Student: The target is the molybdopterin synthase sulfur carrier subunit from Bacteroidota.

Target sequence: MKTQKLKILFFGMTAEASGCRELQTDCLPTTGDLQKTLLEKFPLLKTQNFTLAVNEQVVNHGLHPLEAGDEIALLPPFSGG

Starting binder: GGGSKKKYSKDKLIKLLEKIDVNDKKSQKAGRKFAEENEDQFIEYIDDPKFYDIFAKKFLQSKPGYRVFIKIIDKRYEKVYQ

Backbone model:
Amino acid sequence: MKTQKLKILFFGMTAEASGCRELQTDCLPTTGDLQKTLLEKFPLLKTQNFTLAVNEQVVNHGLHPLEAGDEIALLPPFSGG
Amino acid sequence: GGGSKKKYSKDKLIKLLEKIDVNDKKSQKAGRKFAEENEDQFIEYIDDPKFYDIFAKKFLQSKPGYRVFIKIIDKRYEKVYQ
């Protein structure tokens, strides 16, 4: 059965800014809610742009719904994200 | 020899990556195979902002491309965070 948590993976400078490669956190309704929570928890991420991917698919907006068990990657930014 | 031979310069790899057609599945498959065959050079260059940008633009738009990209960036950090 799926957990009540999200699995967060940090790559590149986002791993340096967060101080970790992986984190589990409580599920939140959307990618925007998650991003706000991550920026509050890891202030060094505020000085960076980064790209989110949900379950191996890049998303470019804050309204993407999230479900328990989802895997989210924080990637260094790229043009065209 | 004393290190891996470089088959392609960074600028040549960037030019080859720029030629990948993200709307053509055959081009995408050939690009993934090329990246896998030249993995050490991709790992070496991925921290370069120009290289990173084109590599990400071409690979992060599909799940198979995403997986090749993640493998390379993960191995880069494996070498850095020893």

All structures and binding effects here are computed predictions, not measurements.

What happens in the first trial, with Phe69→Trp/Tyr81→Phe in the binder?

Tutor: Phe69 only grazes target Leu75, and Tyr81 only grazes target Arg21. Computed binding goes down sharply, so the starting design remains the current lead. Trp69 now rests against target Leu75 and Phe81 against target Ala15 and Arg21, while binder Asp53 loses its packing with target Phe78. The bulkier tryptophan may shift the fit, but neither mutation is tested alone.

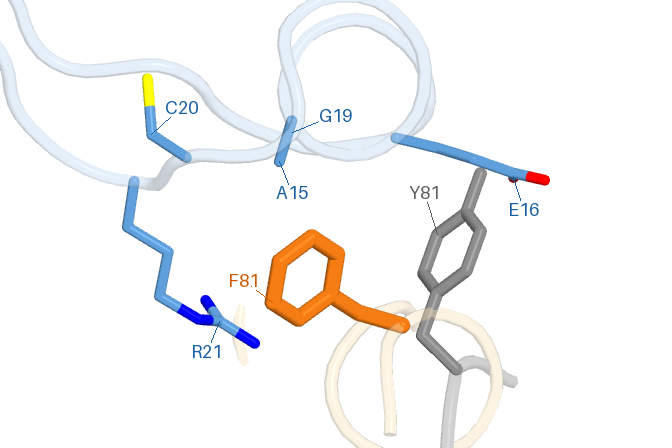
Tyr81→Phe near target Ala15, Glu16 and Arg21, with the old binder laid onto the new pose, the old side chain gray, the new one orange and target residues blue. Throughout, dashed lines are the polar contacts of just the one model drawn; the description keeps to bonds found in a majority of the models.

Student: What about Leu60→Ile?

Tutor: Leu60 lies against target Val58 and Phe78. The variant is a poorer predicted binder. Ile60 keeps both partners, but binder Asp53 slips off target Phe78, and binder Tyr77 loses target Phe11 and a hydrogen bond to the target's Gly12 backbone. Isoleucine branches closer to the backbone, which may alter how its helix sits.

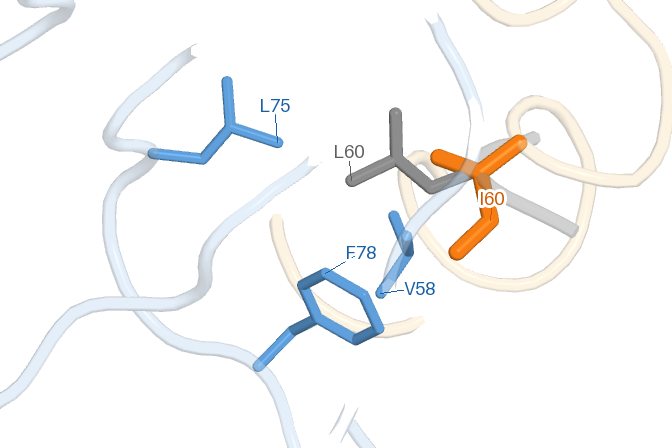
Leu60→Ile beside target Val58, Leu75 and Phe78.

Student: How does Ile70→Thr/Glu78→Asp fare?

Tutor: Ile70 touches target Phe11, while Glu78 has no stable partner on the target. Predicted affinity is higher, and this becomes the current lead. Thr70 still meets target Phe11, and Asp78 forms a salt bridge with target Arg21. Binder Asp74 also reaches target Phe11, although binder Tyr77 lets go of target Phe11 and Gly12. The new charge pair could explain the gain, as could the smaller side chain at 70.

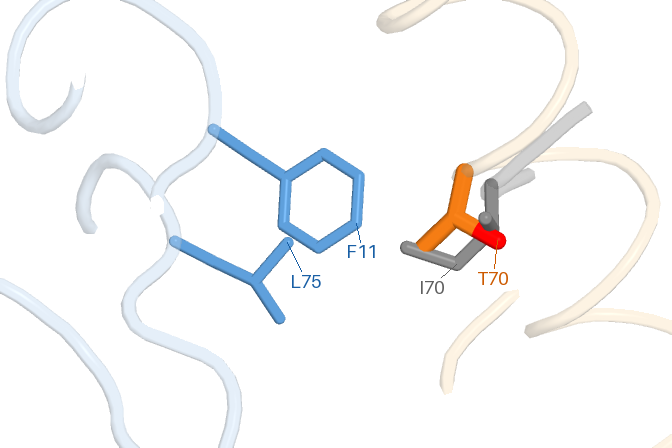
Ile70→Thr with target Phe11 and Leu75.

Student: And Ile73→Leu?

Tutor: In the current lead, Ile73 contacts target Phe11 and Gly12. The mutation is predicted to boost binding and is carried forward. Leu73 sits against target Phe11 and Pro76. Its shape probably suits the space by these two nonpolar rings, and leucine is also generally more comfortable in a helix.

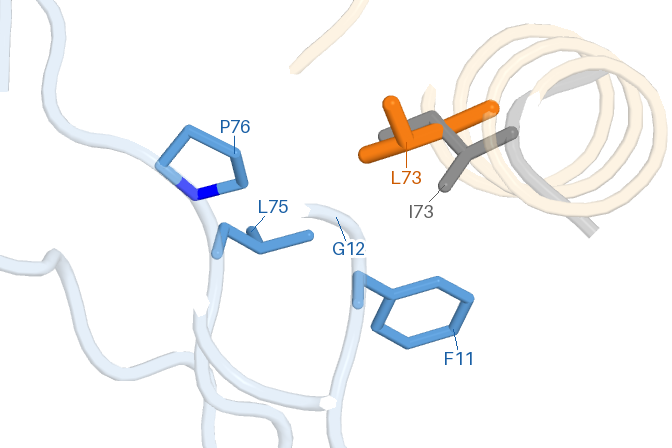
Ile73→Leu among target Phe11, Gly12, Leu75 and Pro76.

Student: What does Ala56→Val/Lys57→Arg do?

Tutor: Both old residues touch target Phe78, and Lys57 also contacts target Gly80 and hydrogen-bonds to target Ser79. The pair is predicted to be very damaging. Val56 stays on target Phe78, but Arg57 finds no lasting contact. Binder Asp53 loses its bond to the target's Ser79 backbone, while binder Phe69 gains target Leu75. Valine may crowd a spot that alanine fits, though its effect cannot be separated from arginine's.

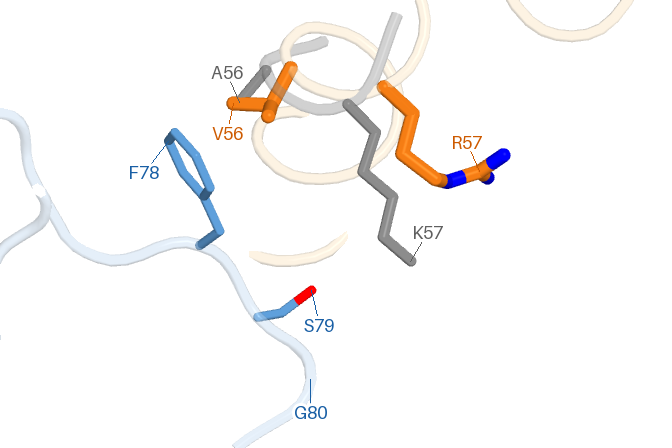
Ala56→Val/Lys57→Arg beside target Phe78, Ser79 and Gly80.

Student: What comes of Thr70→Phe?

Tutor: Thr70 rests on target Phe11. With phenylalanine, predicted affinity is much lower. The ring reaches target Phe11, Ala73 and Leu75, and binder Tyr77 regains target Gly12. However, binder Arg67, Leu73 and Asp74 lose their packing against target Glu56, Pro76 and Phe11, respectively. A large ring here seems to make its own contacts at its neighbors' expense.

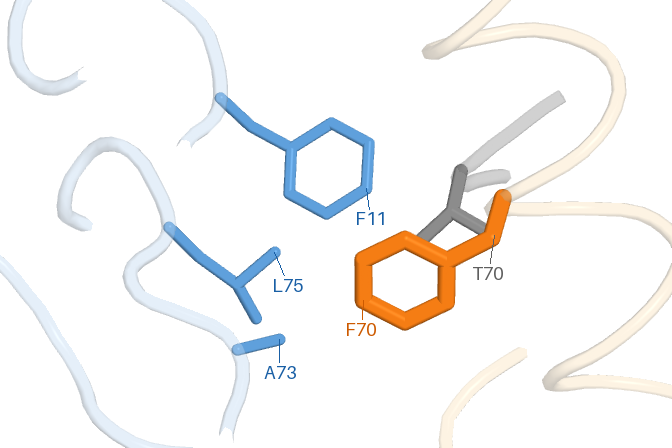
Thr70→Phe with target Phe11, Ala73 and Leu75.

Student: How about Asp53→Ala/Asp74→Leu?

Tutor: Asp53 hydrogen-bonds to the side chain and backbone of target Ser79. Asp74 touches target Phe11 and holds target Arg21 through a salt bridge and a backbone hydrogen bond. Replacing both is predicted to diminish binding greatly. Ala53 and Leu74 merely brush the target, and binder Lys57 leaves target Phe78. Some packing appears elsewhere, but it apparently cannot replace the polar links. How the loss divides between the two sites is unknown.

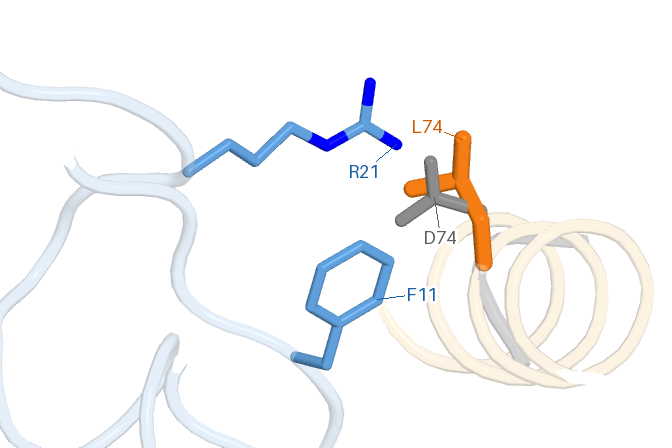
Asp74→Leu near target Phe11 and Arg21.

Student: What happens with Ala56→Glu/Arg67→Glu?

Tutor: Ala56 sits against target Phe78, and Arg67 lies along target Glu56, forming a salt bridge. This is a far poorer predicted binder. No reliable bound arrangement emerges, so there are no new contacts to describe. Plausibly, Glu67 repels the target's Glu56, while the other new glutamate puts charge and bulk against the target's Phe78 ring.

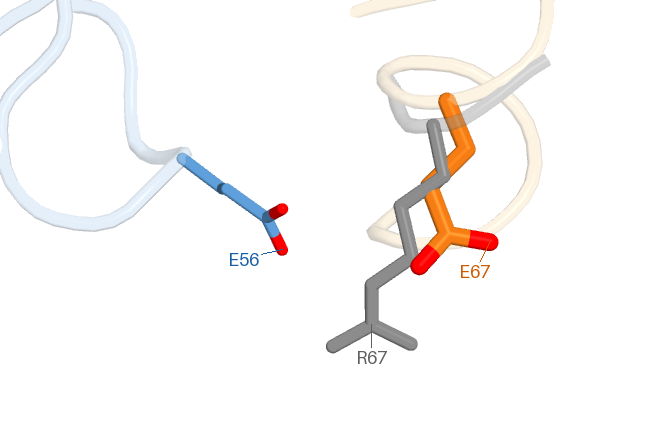
Arg67→Glu with target Glu56.

Student: And Phe69→Leu?

Tutor: Phe69 has no persistent target contact in the current lead. Computed binding goes up, so Leu69 joins Thr70, Leu73 and Asp78 in the current lead. The leucine makes no steady contact either, but binder Tyr52 gains target Pro77 and binder Leu60 gains target Leu75. The benefit is probably indirect, with a smaller side chain letting the binder's helices settle against the target.

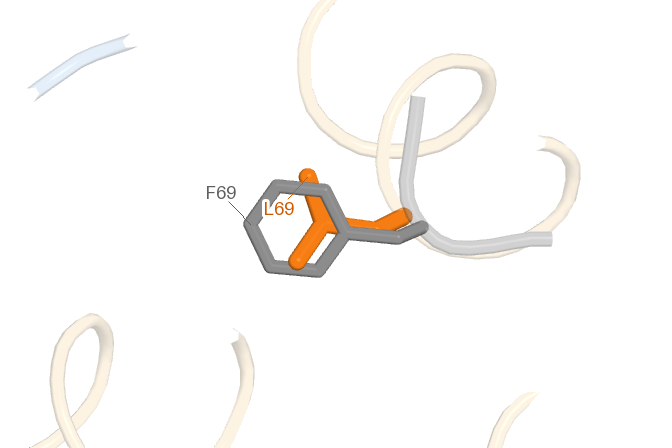
Phe69→Leu, with no target residue close enough to be drawn.

Student: What does Tyr81→Asn do?

Tutor: Tyr81 now leans on target Glu16 and hydrogen-bonds to it. Predicted affinity is about the same, and the current lead keeps tyrosine. Asn81 hardly reaches that glutamate, which suggests the contact contributes little.

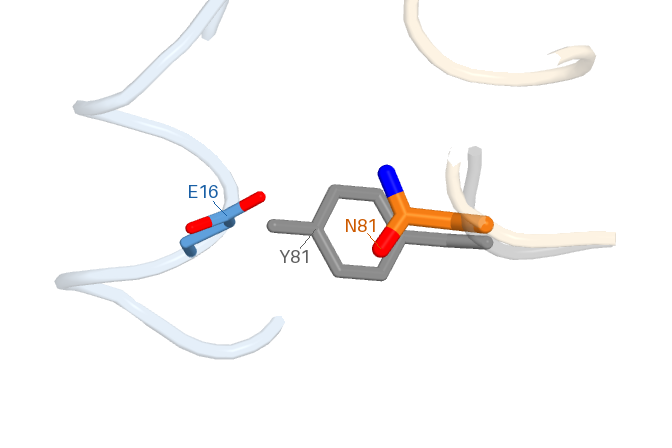
Tyr81→Asn beside target Glu16.

Student: How does Lys57→Met turn out?

Tutor: Lys57 touches target Phe78 and Gly80 and hydrogen-bonds to target Ser79. Methionine is predicted to be tolerated, without a gain, so it is not adopted. It lies against target Phe78 and Ser79 with no hydrogen bond, so lysine's charged tip appears dispensable.

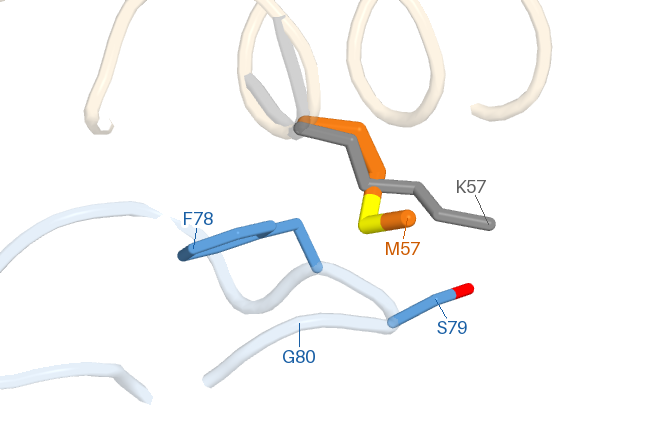
Lys57→Met with target Phe78, Ser79 and Gly80.

Student: What about Asp53→Glu?

Tutor: Asp53 contacts target Ser79, bonding to both its backbone and its side chain. Computed binding is essentially unchanged, and aspartate stays. Glu53 preserves both hydrogen bonds and also touches target Phe78. Either length of side chain seems able to deliver a carboxylate to the serine.

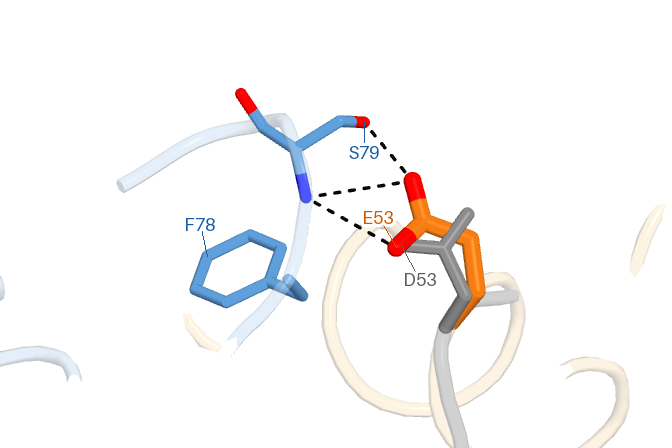
Asp53→Glu near target Phe78 and Ser79.

Student: What is the result of Lys57→His/Tyr66→Leu?

Tutor: Lys57 runs along target Phe78, Ser79 and Gly80, while Tyr66 covers target Ala53 and Glu56. Predicted affinity is lower. His57 shifts to target Gly80 and Gly81, and Leu66 keeps target Glu56 but loses target Ala53. Since position 57 accepts methionine, the missing ring at 66 is a reasonable suspect, although histidine may contribute.

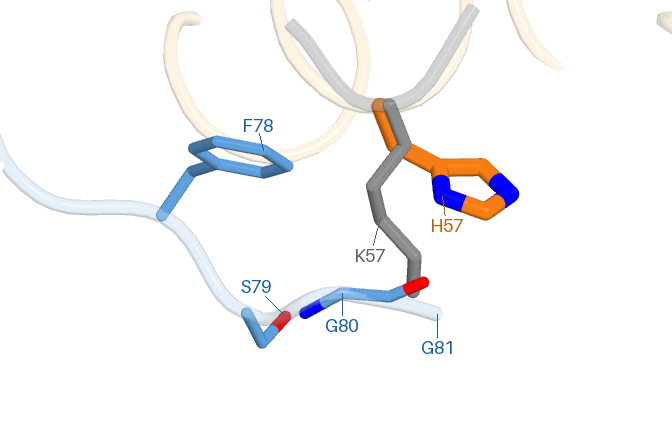
Lys57→His beside target Phe78, Ser79, Gly80 and Gly81.

Student: And Leu60→Ile/Asp74→Phe?

Tutor: Leu60 nestles against target Val58, Leu75 and Phe78, and Asp74 engages target Phe11 and Arg21. Together the mutations are predicted to diminish binding. Ile60 loses target Leu75, and Phe74 touches target Arg21 without the salt bridge or hydrogen bond. Binder Tyr77 moves from target Ala15 and Arg21 to target Gly12, and binder Tyr81 loses its bond to target Glu16. Ile60 is unfavorable alone in an earlier trial, so the lost charge need not be the whole cause.

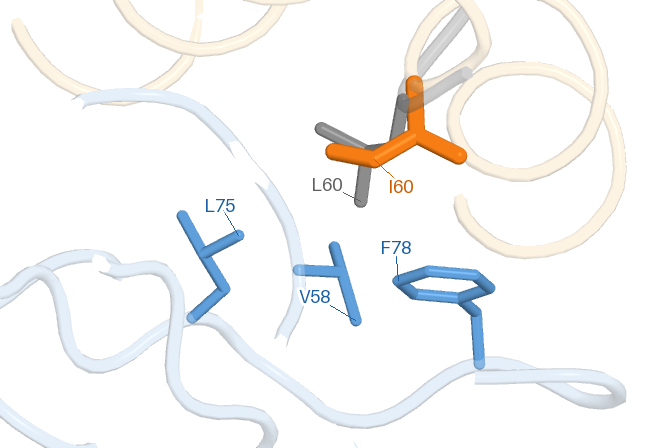
Leu60→Ile with target Val58, Leu75 and Phe78.

Student: How does Tyr52→Val/Asp78→Glu fare?

Tutor: Tyr52 spreads across target Pro76, Pro77 and Phe78 and hydrogen-bonds to the target's Pro76 backbone. Asp78 pairs with target Arg21. Computed binding goes down steeply. Val52 reaches only target Phe78, binder Lys57 loses that same ring, and binder Asp74 loses its backbone bond to target Arg21. Glu78 retains the salt bridge, so removing the tyrosine is the likelier cause, though it is not isolated.

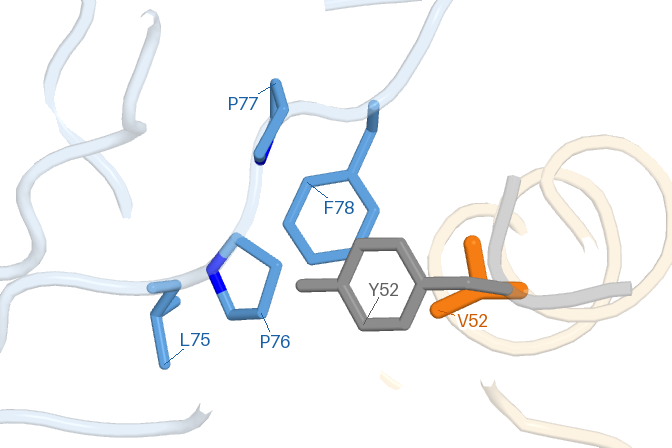
Tyr52→Val near target Leu75, Pro76, Pro77 and Phe78.

Student: What happens with Tyr66→Phe?

Tutor: Tyr66 lies over target Ala53 and Glu56. The variant is an about equally good predicted binder, and the current lead stands. Phe66 keeps both contacts, suggesting that the ring does the work and the hydroxyl adds little.

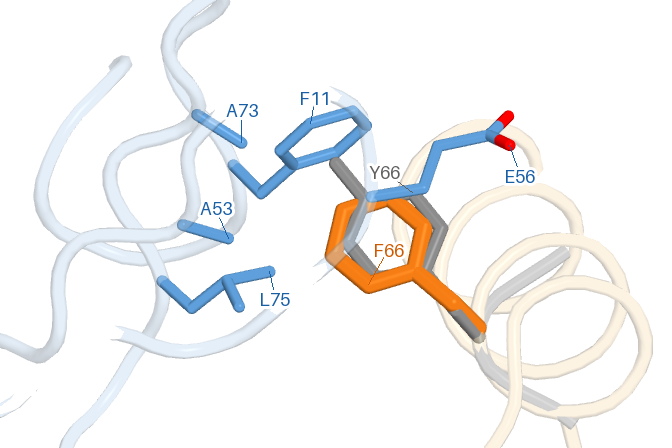
Tyr66→Phe among target Phe11, Ala53, Glu56, Ala73 and Leu75.

Student: What about Lys57→Leu?

Tutor: Lys57 has its hydrogen bond to target Ser79 and its contacts with target Phe78 and Gly80. Predicted affinity holds roughly level, so lysine remains. Leu57 touches only target Phe78. As with methionine, the polar contact seems unnecessary.

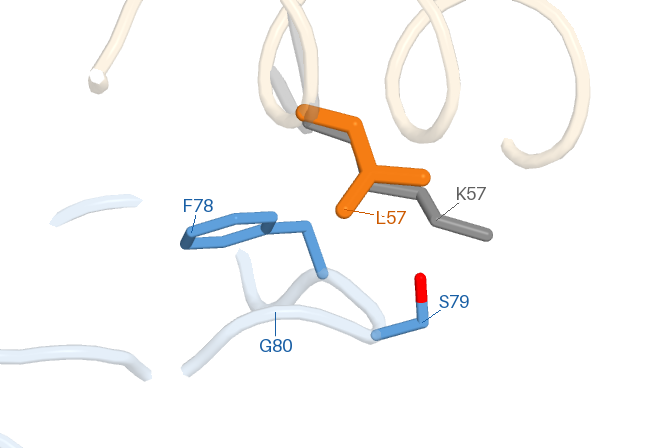
Lys57→Leu beside target Phe78, Ser79 and Gly80.

Student: What does Lys57→Glu/Leu60→His do?

Tutor: Lys57 meets that same stretch from target Phe78 to Gly80, and Leu60 meets target Val58, Leu75 and Phe78. The pair is predicted to be tolerated, with little change, and is not carried forward. Glu57 only skims the target, while His60 keeps target Val58 and Phe78. The contacts do not explain why histidine passes where isoleucine, with the same partners, does not. Branching next to the backbone may be the difference.

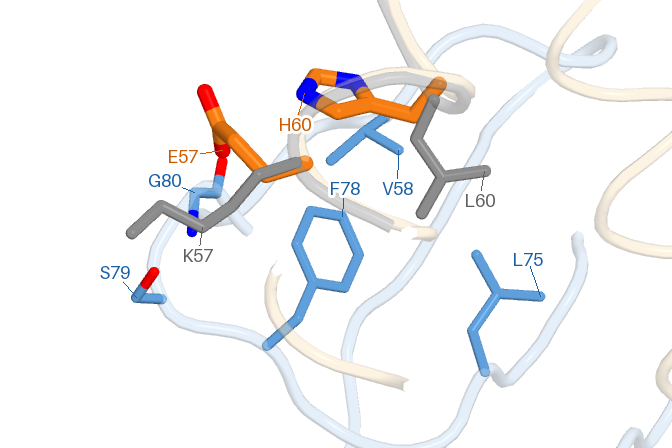
Lys57→Glu/Leu60→His with target Val58, Leu75, Phe78, Ser79 and Gly80.

Student: And Tyr77→Phe?

Tutor: Tyr77 rests against target Ala15 and Arg21. Computed binding stays about where it is, and the current lead is unchanged. Phe77 has the same partners, so this hydroxyl also looks optional.

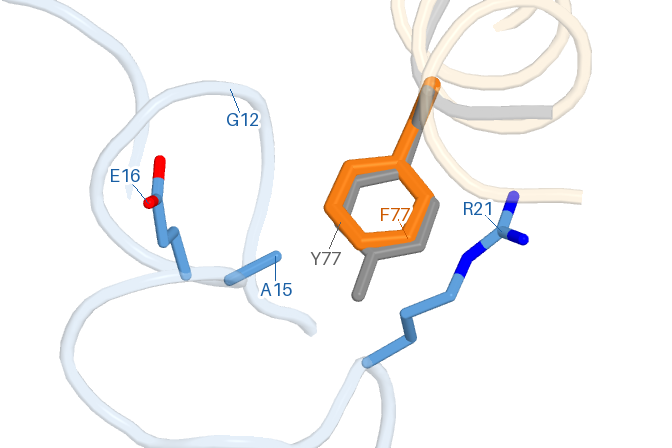
Tyr77→Phe near target Gly12, Ala15, Glu16 and Arg21.

Student: Which design comes out best overall?

Tutor: The one carrying Phe69→Leu/Ile70→Thr/Ile73→Leu/Glu78→Asp. It is a far better predicted binder than the starting design, and its interface is modelled with confidence.

Final binder: GGGSKKKYSKDKLIKLLEKIDVNDKKSQKAGRKFAEENEDQFIEYIDDPKFYDIFAKKFLQSKPGYRVLTKILDKRYDKVYQ

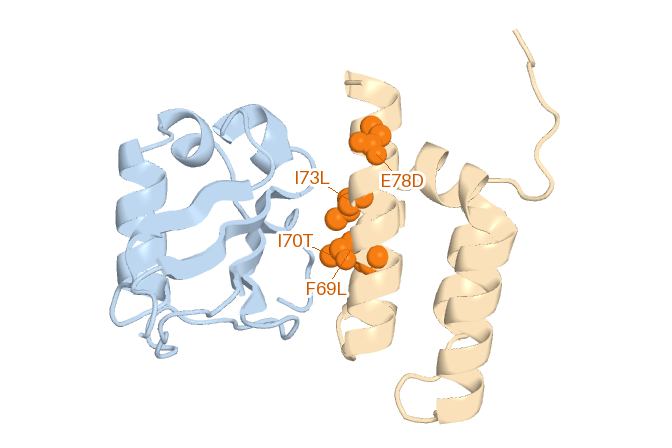
The whole final complex, with the target pale blue, the binder pale orange and the side chains that differ from the start as orange spheres.

Student: So what does this target want from a binder?

Tutor: The predictions favor two helices that fit closely against the target's nonpolar residues, flanked by polar links. On one helix, they favor tyrosine at binder position 52 over target Pro76 to Phe78, and aspartate or glutamate at 53 for target Ser79. A small binder Ala56 sits against target Phe78, and binder Leu60 spans target Val58, Leu75 and Phe78.

On the other helix, they favor an aromatic ring at binder position 66 over target Ala53, and arginine at 67 for target Glu56. A compact Thr70 and Leu73 on the binder meet target Phe11, while binder Asp74 and Asp78 pair with target Arg21. Leucine is preferred at 69 even without a steady contact. There is more freedom at binder position 57, which accepts methionine or leucine, at 77, which accepts phenylalanine, and at 81, which accepts asparagine.

The predictions argue most directly against phenylalanine at 70 and isoleucine at 60. With less certainty, because the mutations come in pairs, they also disfavor enlarging 56 or 69, reversing the charge at 67, removing the rings at 52 and 66, and stripping the acids from 53 and 74. At this surface, predicted affinity seems to depend more on side chains that let the whole interface settle than on large ones that add contacts of their own.